# Shaping a minibinder for a Streptomyces acyl-CoA dehydrogenase/oxidase domain protein

The binder covers a patch of helices, strands and loops where hydrophobic side chains lie among charged ones. This surface belongs to the target, an acyl-CoA dehydrogenase/oxidase C-terminal domain-containing protein from Streptomyces. All structures and outcomes here are computed predictions, untested by experiment.

Target sequence: MTSESEHQPTGSGHLASHRRIDEVARTYGARQAFEELYRAYPEGTLLRNPAGHAVVPSGRLPGADDLLPEPLRGCGLVIVRDPSAPQPAWPADTLVRLRLGLSRALLDACLTYLGQRTVHGAPLLHQQLIGGALADAVTEQTEIESVLMAPSNGPDALGDLHRQISTVDRGLLRLLGAFGFTAEGPGRTALLSELIADVYGCHHQAEQEGVQ

Starting binder, 94 residues: MSDNDISFGGYRLRNAEDIKEYIKKRIEKNSMSFVSLAFLLEQIDDEDFKEEAIKAYVEKLDIDDIEDEDVREEIKYLLGEKAYELVLEKLEEQ

The predicted pose of the binder on its target:
């Protein structure tokens, strides 16, 4: 009949790391986000999908074949396959949060780039169509965050959030043009983010859209 | 039998035939990125299918998107020279 406000001596857990993953992705990028994600698990853990594919920081599995398409290699991540590896439990929304962070980094890059470029003395950021596209991206990212704050999300809802992130990112990439695909631009990371979503797809409660 | 087993796009694709069918459906729906296409094509060993898939994919591309040289260069980079040639042919026919 006493209620202790605290009943477990846990000051840090993967929930705390889980909440930081979007901040790490936004600030430090995809490689560092995956390094942070993997710190929550023992050495040798492979966060794999049902068929055995996993995205891992490069160097974690020396000698493994890297399945990442060659033009995307060098990003600090690799895709490997080990269908025999044990599969640890991890929060189902972790990759949505990571990808939201990458999407916010892409928006940050758009704002910086477009705010610094001018046409006839006015920043590109001030053009009506560009401003509208950026506002739409902010709205979509905010909606995604709001859904993630809700108490539960099933696999179909998480799959929808992944698709929504990819749509937002494609829109932002079009605003960046050639800058997005320079060595220093965010474009290849955004394309990698979309591939990660396909590798870790989260919905299969029912037959996919082939019925009817 | 199941040497091309992959989970992708929320589906379990158990062999090369499943992967090919998935690719065809996604191209027909115009719902697959060239990055995902490149990844999936690397998983199968059927050059005739790869050529047909790239051709079908290019046919679905939006002209406004491929008028951008950077988009064309990324397609060349990820899908190769034949894809780039098809994109240029599409531009010339428009």

Each variant changes the parent sequence, meaning the best binder so far.

## Variant 1

Problem: Would changing isoleucine 6 to methionine and serine 36 to glutamine improve our hit?

Solution: No, a large predicted setback. In the parent, Ile6 rests against target His53 and Ser36 hydrogen-bonds to target Asp198. The variant finds no reliable placement. Glutamine may be too long for that bond, but either change could be responsible.

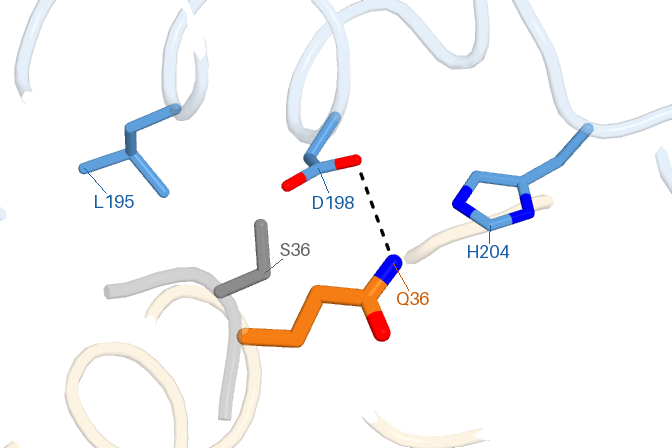
Serine 36 to glutamine near target Leu195, Asp198 and His204, with the old side chain gray, the new orange and target residues blue. Each close-up shows one of several predicted models, with close polar atoms joined by dashes; the text follows the consensus of the predictions, so the two can differ.

## Variant 2

Problem: Would a variant with tyrosine 77 to phenylalanine and leucine 78 to methionine outcompete the parent?

Solution: Yes, the prediction is that it would. Both helix positions keep touching target Pro71, while Phe77 adds target Arg188 and Met78 adds target Leu72. Broader nonpolar packing probably helps, and the pair is carried forward.

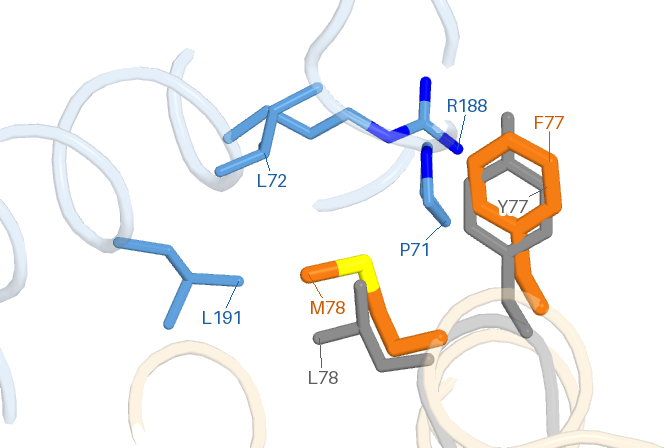
Tyrosine 77 to phenylalanine and leucine 78 to methionine, with target Pro71, Leu72, Arg188 and Leu191.

## Variant 3

Problem: What happens to binding with lysine 29 to proline and glutamate 42 to aspartate?

Solution: Predicted binding gets much weaker. Pro29 loses lysine's packing and hydrogen bonds with target Glu207 and Gln208, and position 42 remains marginal. Binder Arg26 also loses its salt bridge to target Asp198. Proline may distort its helix, though neither change is tested alone.

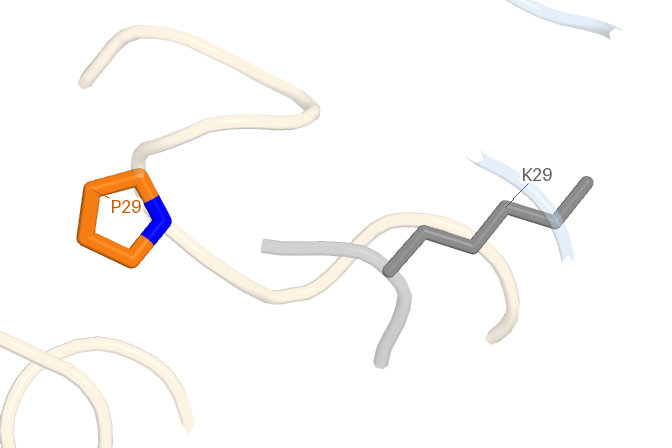
Lysine 29 to proline, with the parent overlaid on the variant's pose and no target residue near enough to draw.

## Variant 4

Problem: Would swapping in methionine 78 to glutamate improve our hit?

Solution: No, the predicted setback is large. Met78 lies against target Pro71 and Leu72, whereas the glutamate variant has no dependable pose. Burying a charge against these nonpolar residues is probably costly.

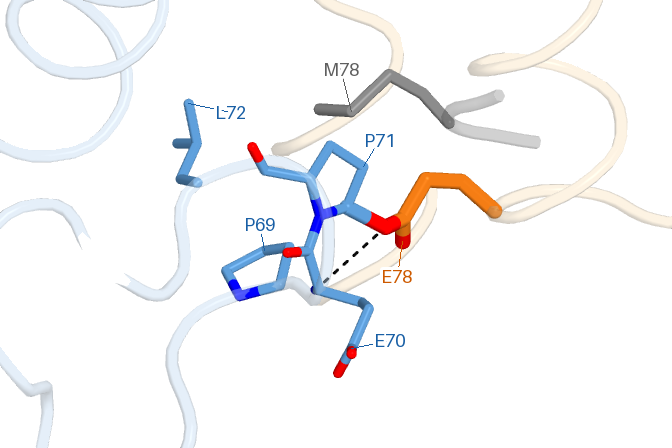
Methionine 78 to glutamate beside target Pro69, Glu70, Pro71 and Leu72.

## Variant 5

Problem: Would a variant with glutamate 42 to histidine outcompete the parent?

Solution: Yes, it is expected to win, and becomes the parent. Glutamate only grazes target Leu67, Pro69 and Glu70, while histidine settles against Pro69. A ring plausibly suits proline better and removes a negative charge near Glu70. Binder Gln43 also gains a hydrogen bond to the target's Leu67 backbone.

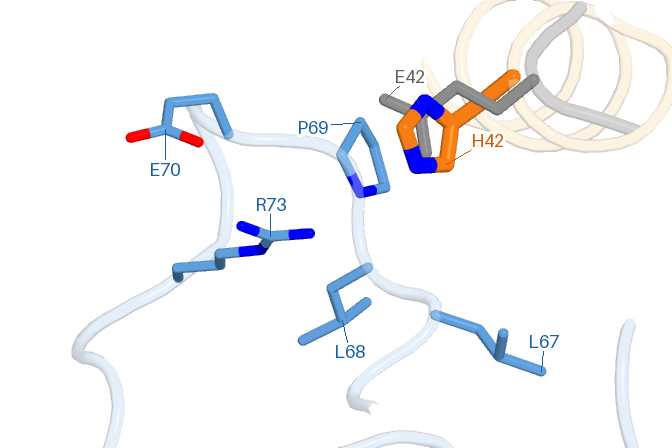
Glutamate 42 to histidine with target Leu67, Pro69, Glu70 and Arg73.

## Variant 6

Problem: What do tyrosine 11 to proline and aspartate 70 to glutamate do to binding?

Solution: It is predicted to weaken sharply. In the parent, Tyr11 contacts target Glu207, Gln208 and Gly210, and Asp70 hydrogen-bonds to the backbone of target Ala178. The variant has no trustworthy placement. Proline could constrain the loop, or glutamate could overshoot its partner.

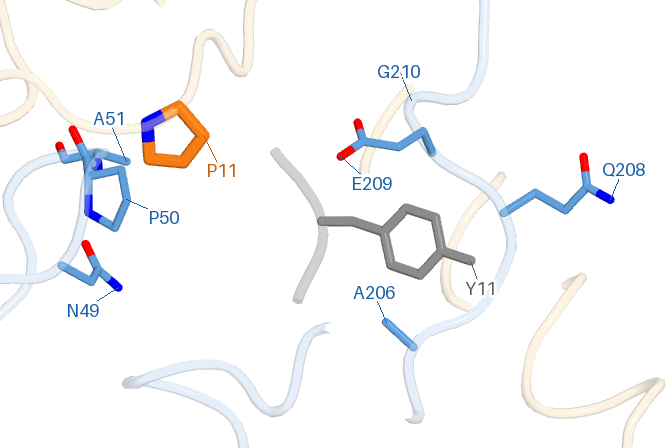
Tyrosine 11 to proline, overlaid on the parent's pose near target Pro50, Gln208 and Gly210.

## Variant 7

Problem: Would isoleucine 6 to asparagine with phenylalanine 39 to leucine improve our hit?

Solution: No, this is a large modelled setback, with a different pose. Position 6 loses target His53. Phe39 nestles among target Leu67, Ile79 and Leu195, but Leu39 merely brushes target Pro69 and Leu191. Both changes remove nonpolar surface, which may explain the loss.

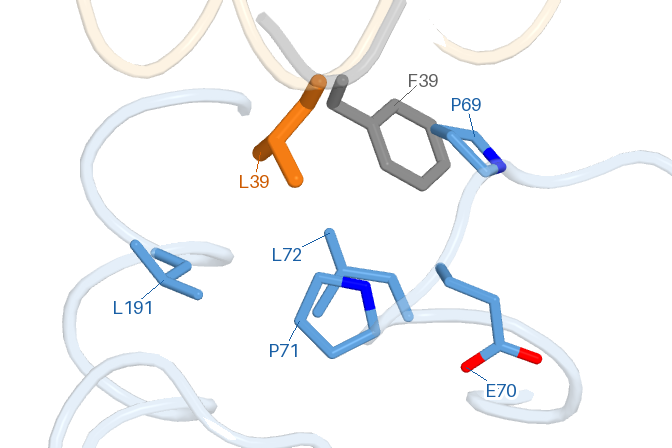
Phenylalanine 39 to leucine, with the parent overlaid on the variant's pose near target Pro69 and Leu191.

## Variant 8

Problem: Would a variant with glycine 10 to lysine and phenylalanine 77 to leucine outcompete the parent?

Solution: Yes, it is predicted to, and both changes stay. Like glycine, Lys10 only skims the target. Leu77 keeps target Pro71 and trades Arg188 and Leu191 for Phe181. The pose shifts: binder Ser33 now hydrogen-bonds to target Asp198, and binder Phe39 replaces Ile6 against target His53. The benefit may come from this resettling.

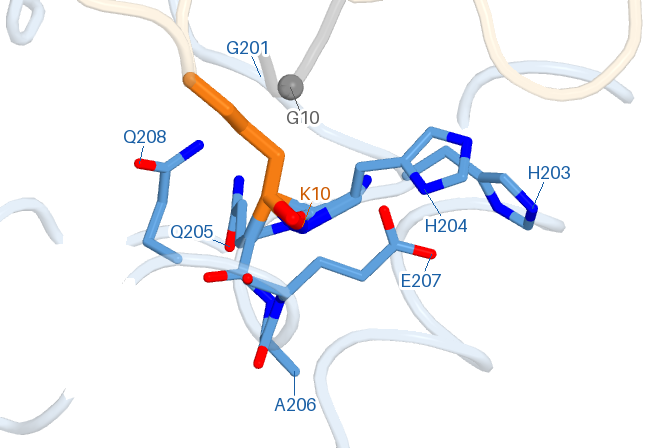
Glycine 10 to lysine beside target Gly201, His204, Gln205 and Ala206.

## Variant 9

Problem: What happens to binding if we go with glutamine 43 to asparagine?

Solution: Predicted binding improves, so asparagine is kept. In the parent, Gln43 hydrogen-bonds to target His53. Asn43 instead lies against target Leu67 and bonds to its backbone. The shorter amide seems better matched to this loop.

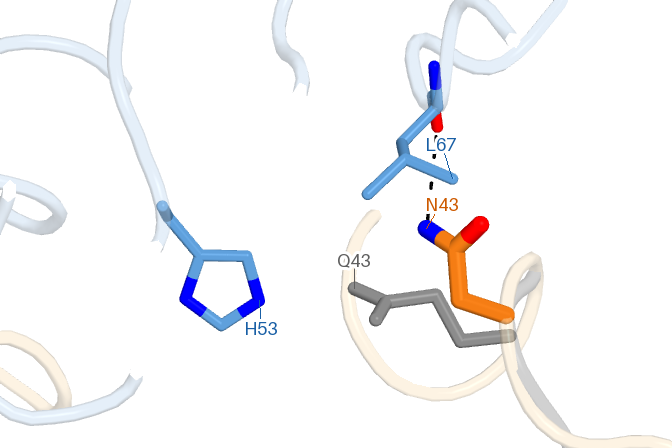
Glutamine 43 to asparagine with target His53 and Leu67.

## Variant 10

Problem: Would changing glycine 9 to glutamine and valine 71 to leucine improve our hit?

Solution: No, the predicted setback is severe, and no convincing pose emerges. The parent's Gly9 makes a backbone-to-backbone hydrogen bond with target Asp198, while Val71 has no lasting target contact. A side chain at 9 may disrupt the loop, though Leu71 could disturb the binder's fold.

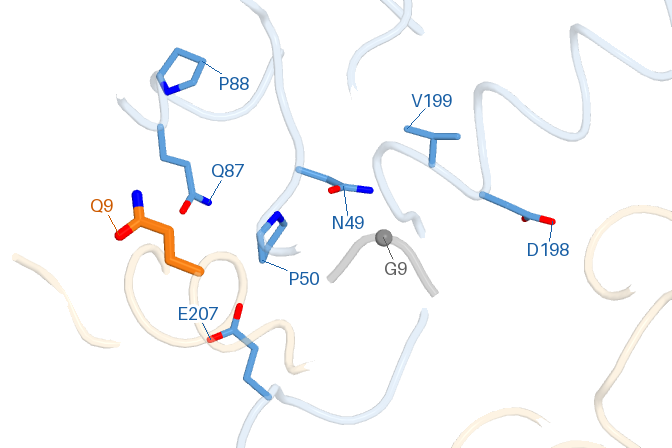
Glycine 9 to glutamine, overlaid on the parent's pose near target Asn49, Asp198 and Val199.

## Variant 11

Problem: Would a variant with aspartate 5 to tyrosine and lysine 29 to glutamine outcompete the parent?

Solution: Yes, it is expected to, and it becomes the parent. Asp5 touches target Cys202, whereas Tyr5 both packs against and hydrogen-bonds to target His203. Binder Ser7 gains bonds to target Asp198 and His203. Neither residue at 29 holds a target contact here, so the loop is the likelier, though unproven, source of the gain.

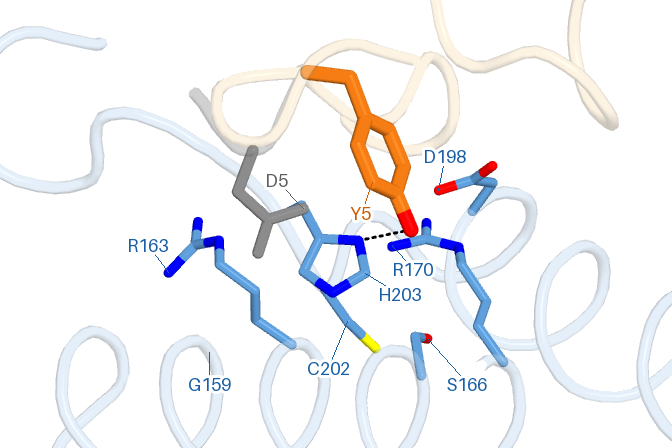
Aspartate 5 to tyrosine with target Arg163, Asp198, Cys202 and His203.

## Variant 12

Problem: What does methionine 78 to valine do to binding?

Solution: Predicted binding falls steeply, and the pose changes. Met78 spans target Pro71, Leu72 and Leu191, but valine reaches only Pro71. Being nonpolar is apparently insufficient without the length.

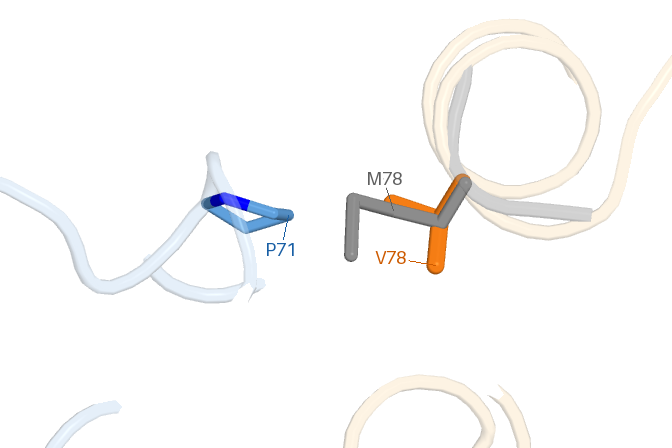
Methionine 78 to valine near target Pro71, with the parent overlaid on the variant's pose.

## Variant 13

Problem: Would leucine 13 to threonine with phenylalanine 39 to aspartate improve our hit?

Solution: No, a major predicted setback, with no reliable pose. The parent's Leu13 only grazes target Ala51 and Arg81, while Phe39 sits among target His53, Leu67, Ile79 and Leu195. A charge in that largely hydrophobic pocket is the likelier cause.

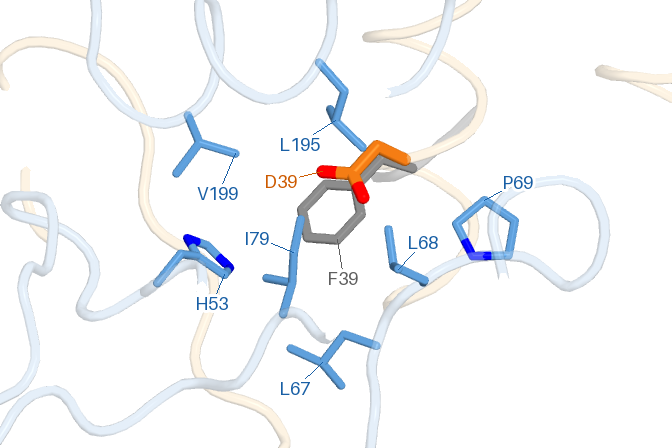
Phenylalanine 39 to aspartate, overlaid on the parent's pose among target His53, Leu67, Ile79 and Leu195.

## Variant 14

Problem: Would a variant with phenylalanine 39 to lysine and asparagine 43 to tyrosine outcompete the parent?

Solution: No, it is predicted to lose badly. Phe39's pocket contacts and Asn43's bond to target Leu67 give way to an uncertain placement. The pocket may reject positive charge too, or tyrosine may crowd the target's loop.

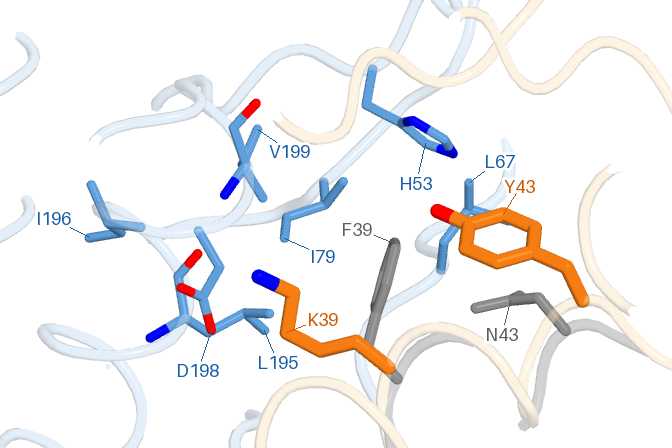
Phenylalanine 39 to lysine and asparagine 43 to tyrosine, overlaid on the parent's pose near target His53, Leu67 and Leu195.

## Variant 15

Problem: What happens to binding with tyrosine 5 to aspartate and tyrosine 11 to serine?

Solution: Modelled binding gets far weaker, without a dependable pose. Tyr5's hold on target His203 goes, as does Tyr11's light touch on target Pro50 and Ala51. Earlier parents tolerate Asp5, so Tyr11 may matter more than its contacts suggest.

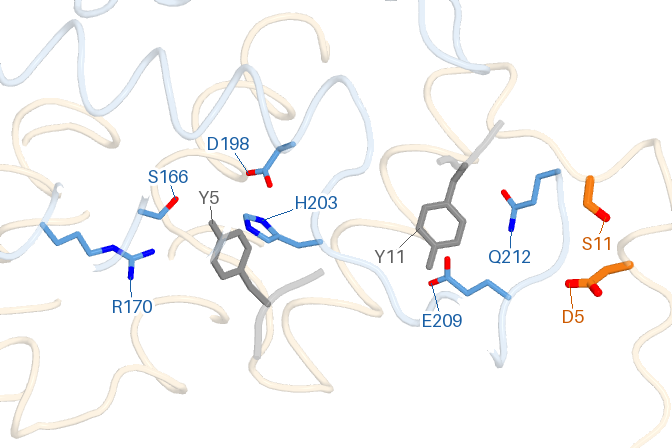
Tyrosine 5 to aspartate and tyrosine 11 to serine, overlaid on the parent's pose near target Asp198, His203 and Glu209.

## Variant 16

Problem: Would swapping in phenylalanine 39 to tyrosine improve our hit?

Solution: No, it is a predicted setback. Tyrosine keeps the pocket contacts and adds a hydrogen bond to target His53, but binder Tyr5 loses target His203 and binder Ser7 loses its bond to target Asp198. Accommodating the hydroxyl may nudge the binder out of register.

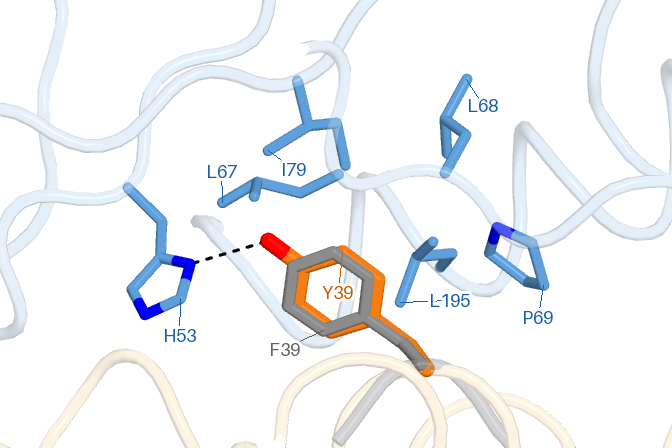
Phenylalanine 39 to tyrosine among target His53, Leu67, Ile79 and Leu195.

## What this target wants

Variant 11 is the best design, predicted to bind far better than the start. It carries Tyr5, Lys10, Gln29, His42, Asn43, Leu77 and Met78.

Final sequence: MSDNYISFGKYRLRNAEDIKEYIKKRIEQNSMSFVSLAFLLHNIDDEDFKEEAIKAYVEKLDIDDIEDEDVREEIKLMLGEKAYELVLEKLEEQ

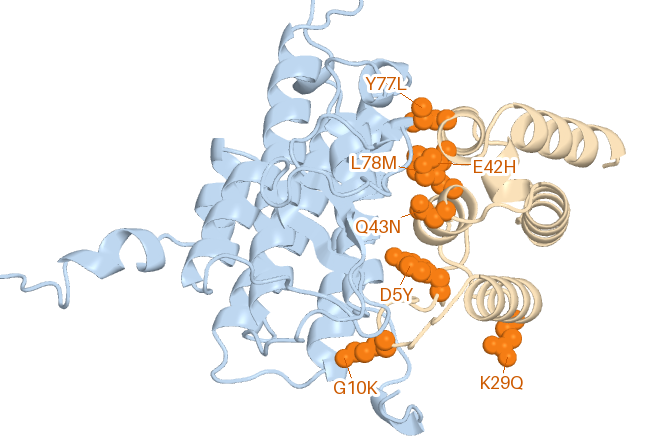
The final complex, with the target pale blue, the binder pale orange and side chains differing from the start as orange spheres.

The predictions favor nonpolar anchors: phenylalanine at binder position 39 among target His53, Leu67, Ile79 and Leu195, and a long side chain such as methionine at 78 across target Pro71, Leu72 and Leu191. Beside them, binder Leu77 meets target Pro71 and Phe181, histidine at 42 suits target Pro69, and a short amide at 43 suits the target's Leu67 backbone.

They also favor small hydrogen-bonding partners around target Asp198, supplied by binder Ser7, Ser33, Ser36 and the Gly9 backbone, with binder Tyr5 against target His203.

The clearest things to avoid are glutamate or valine at 78 and an added hydroxyl at 39. Paired changes suggest, less firmly, avoiding charged or smaller residues at 39, enlarging 9 or 36, replacing Tyr11, and putting proline at 29.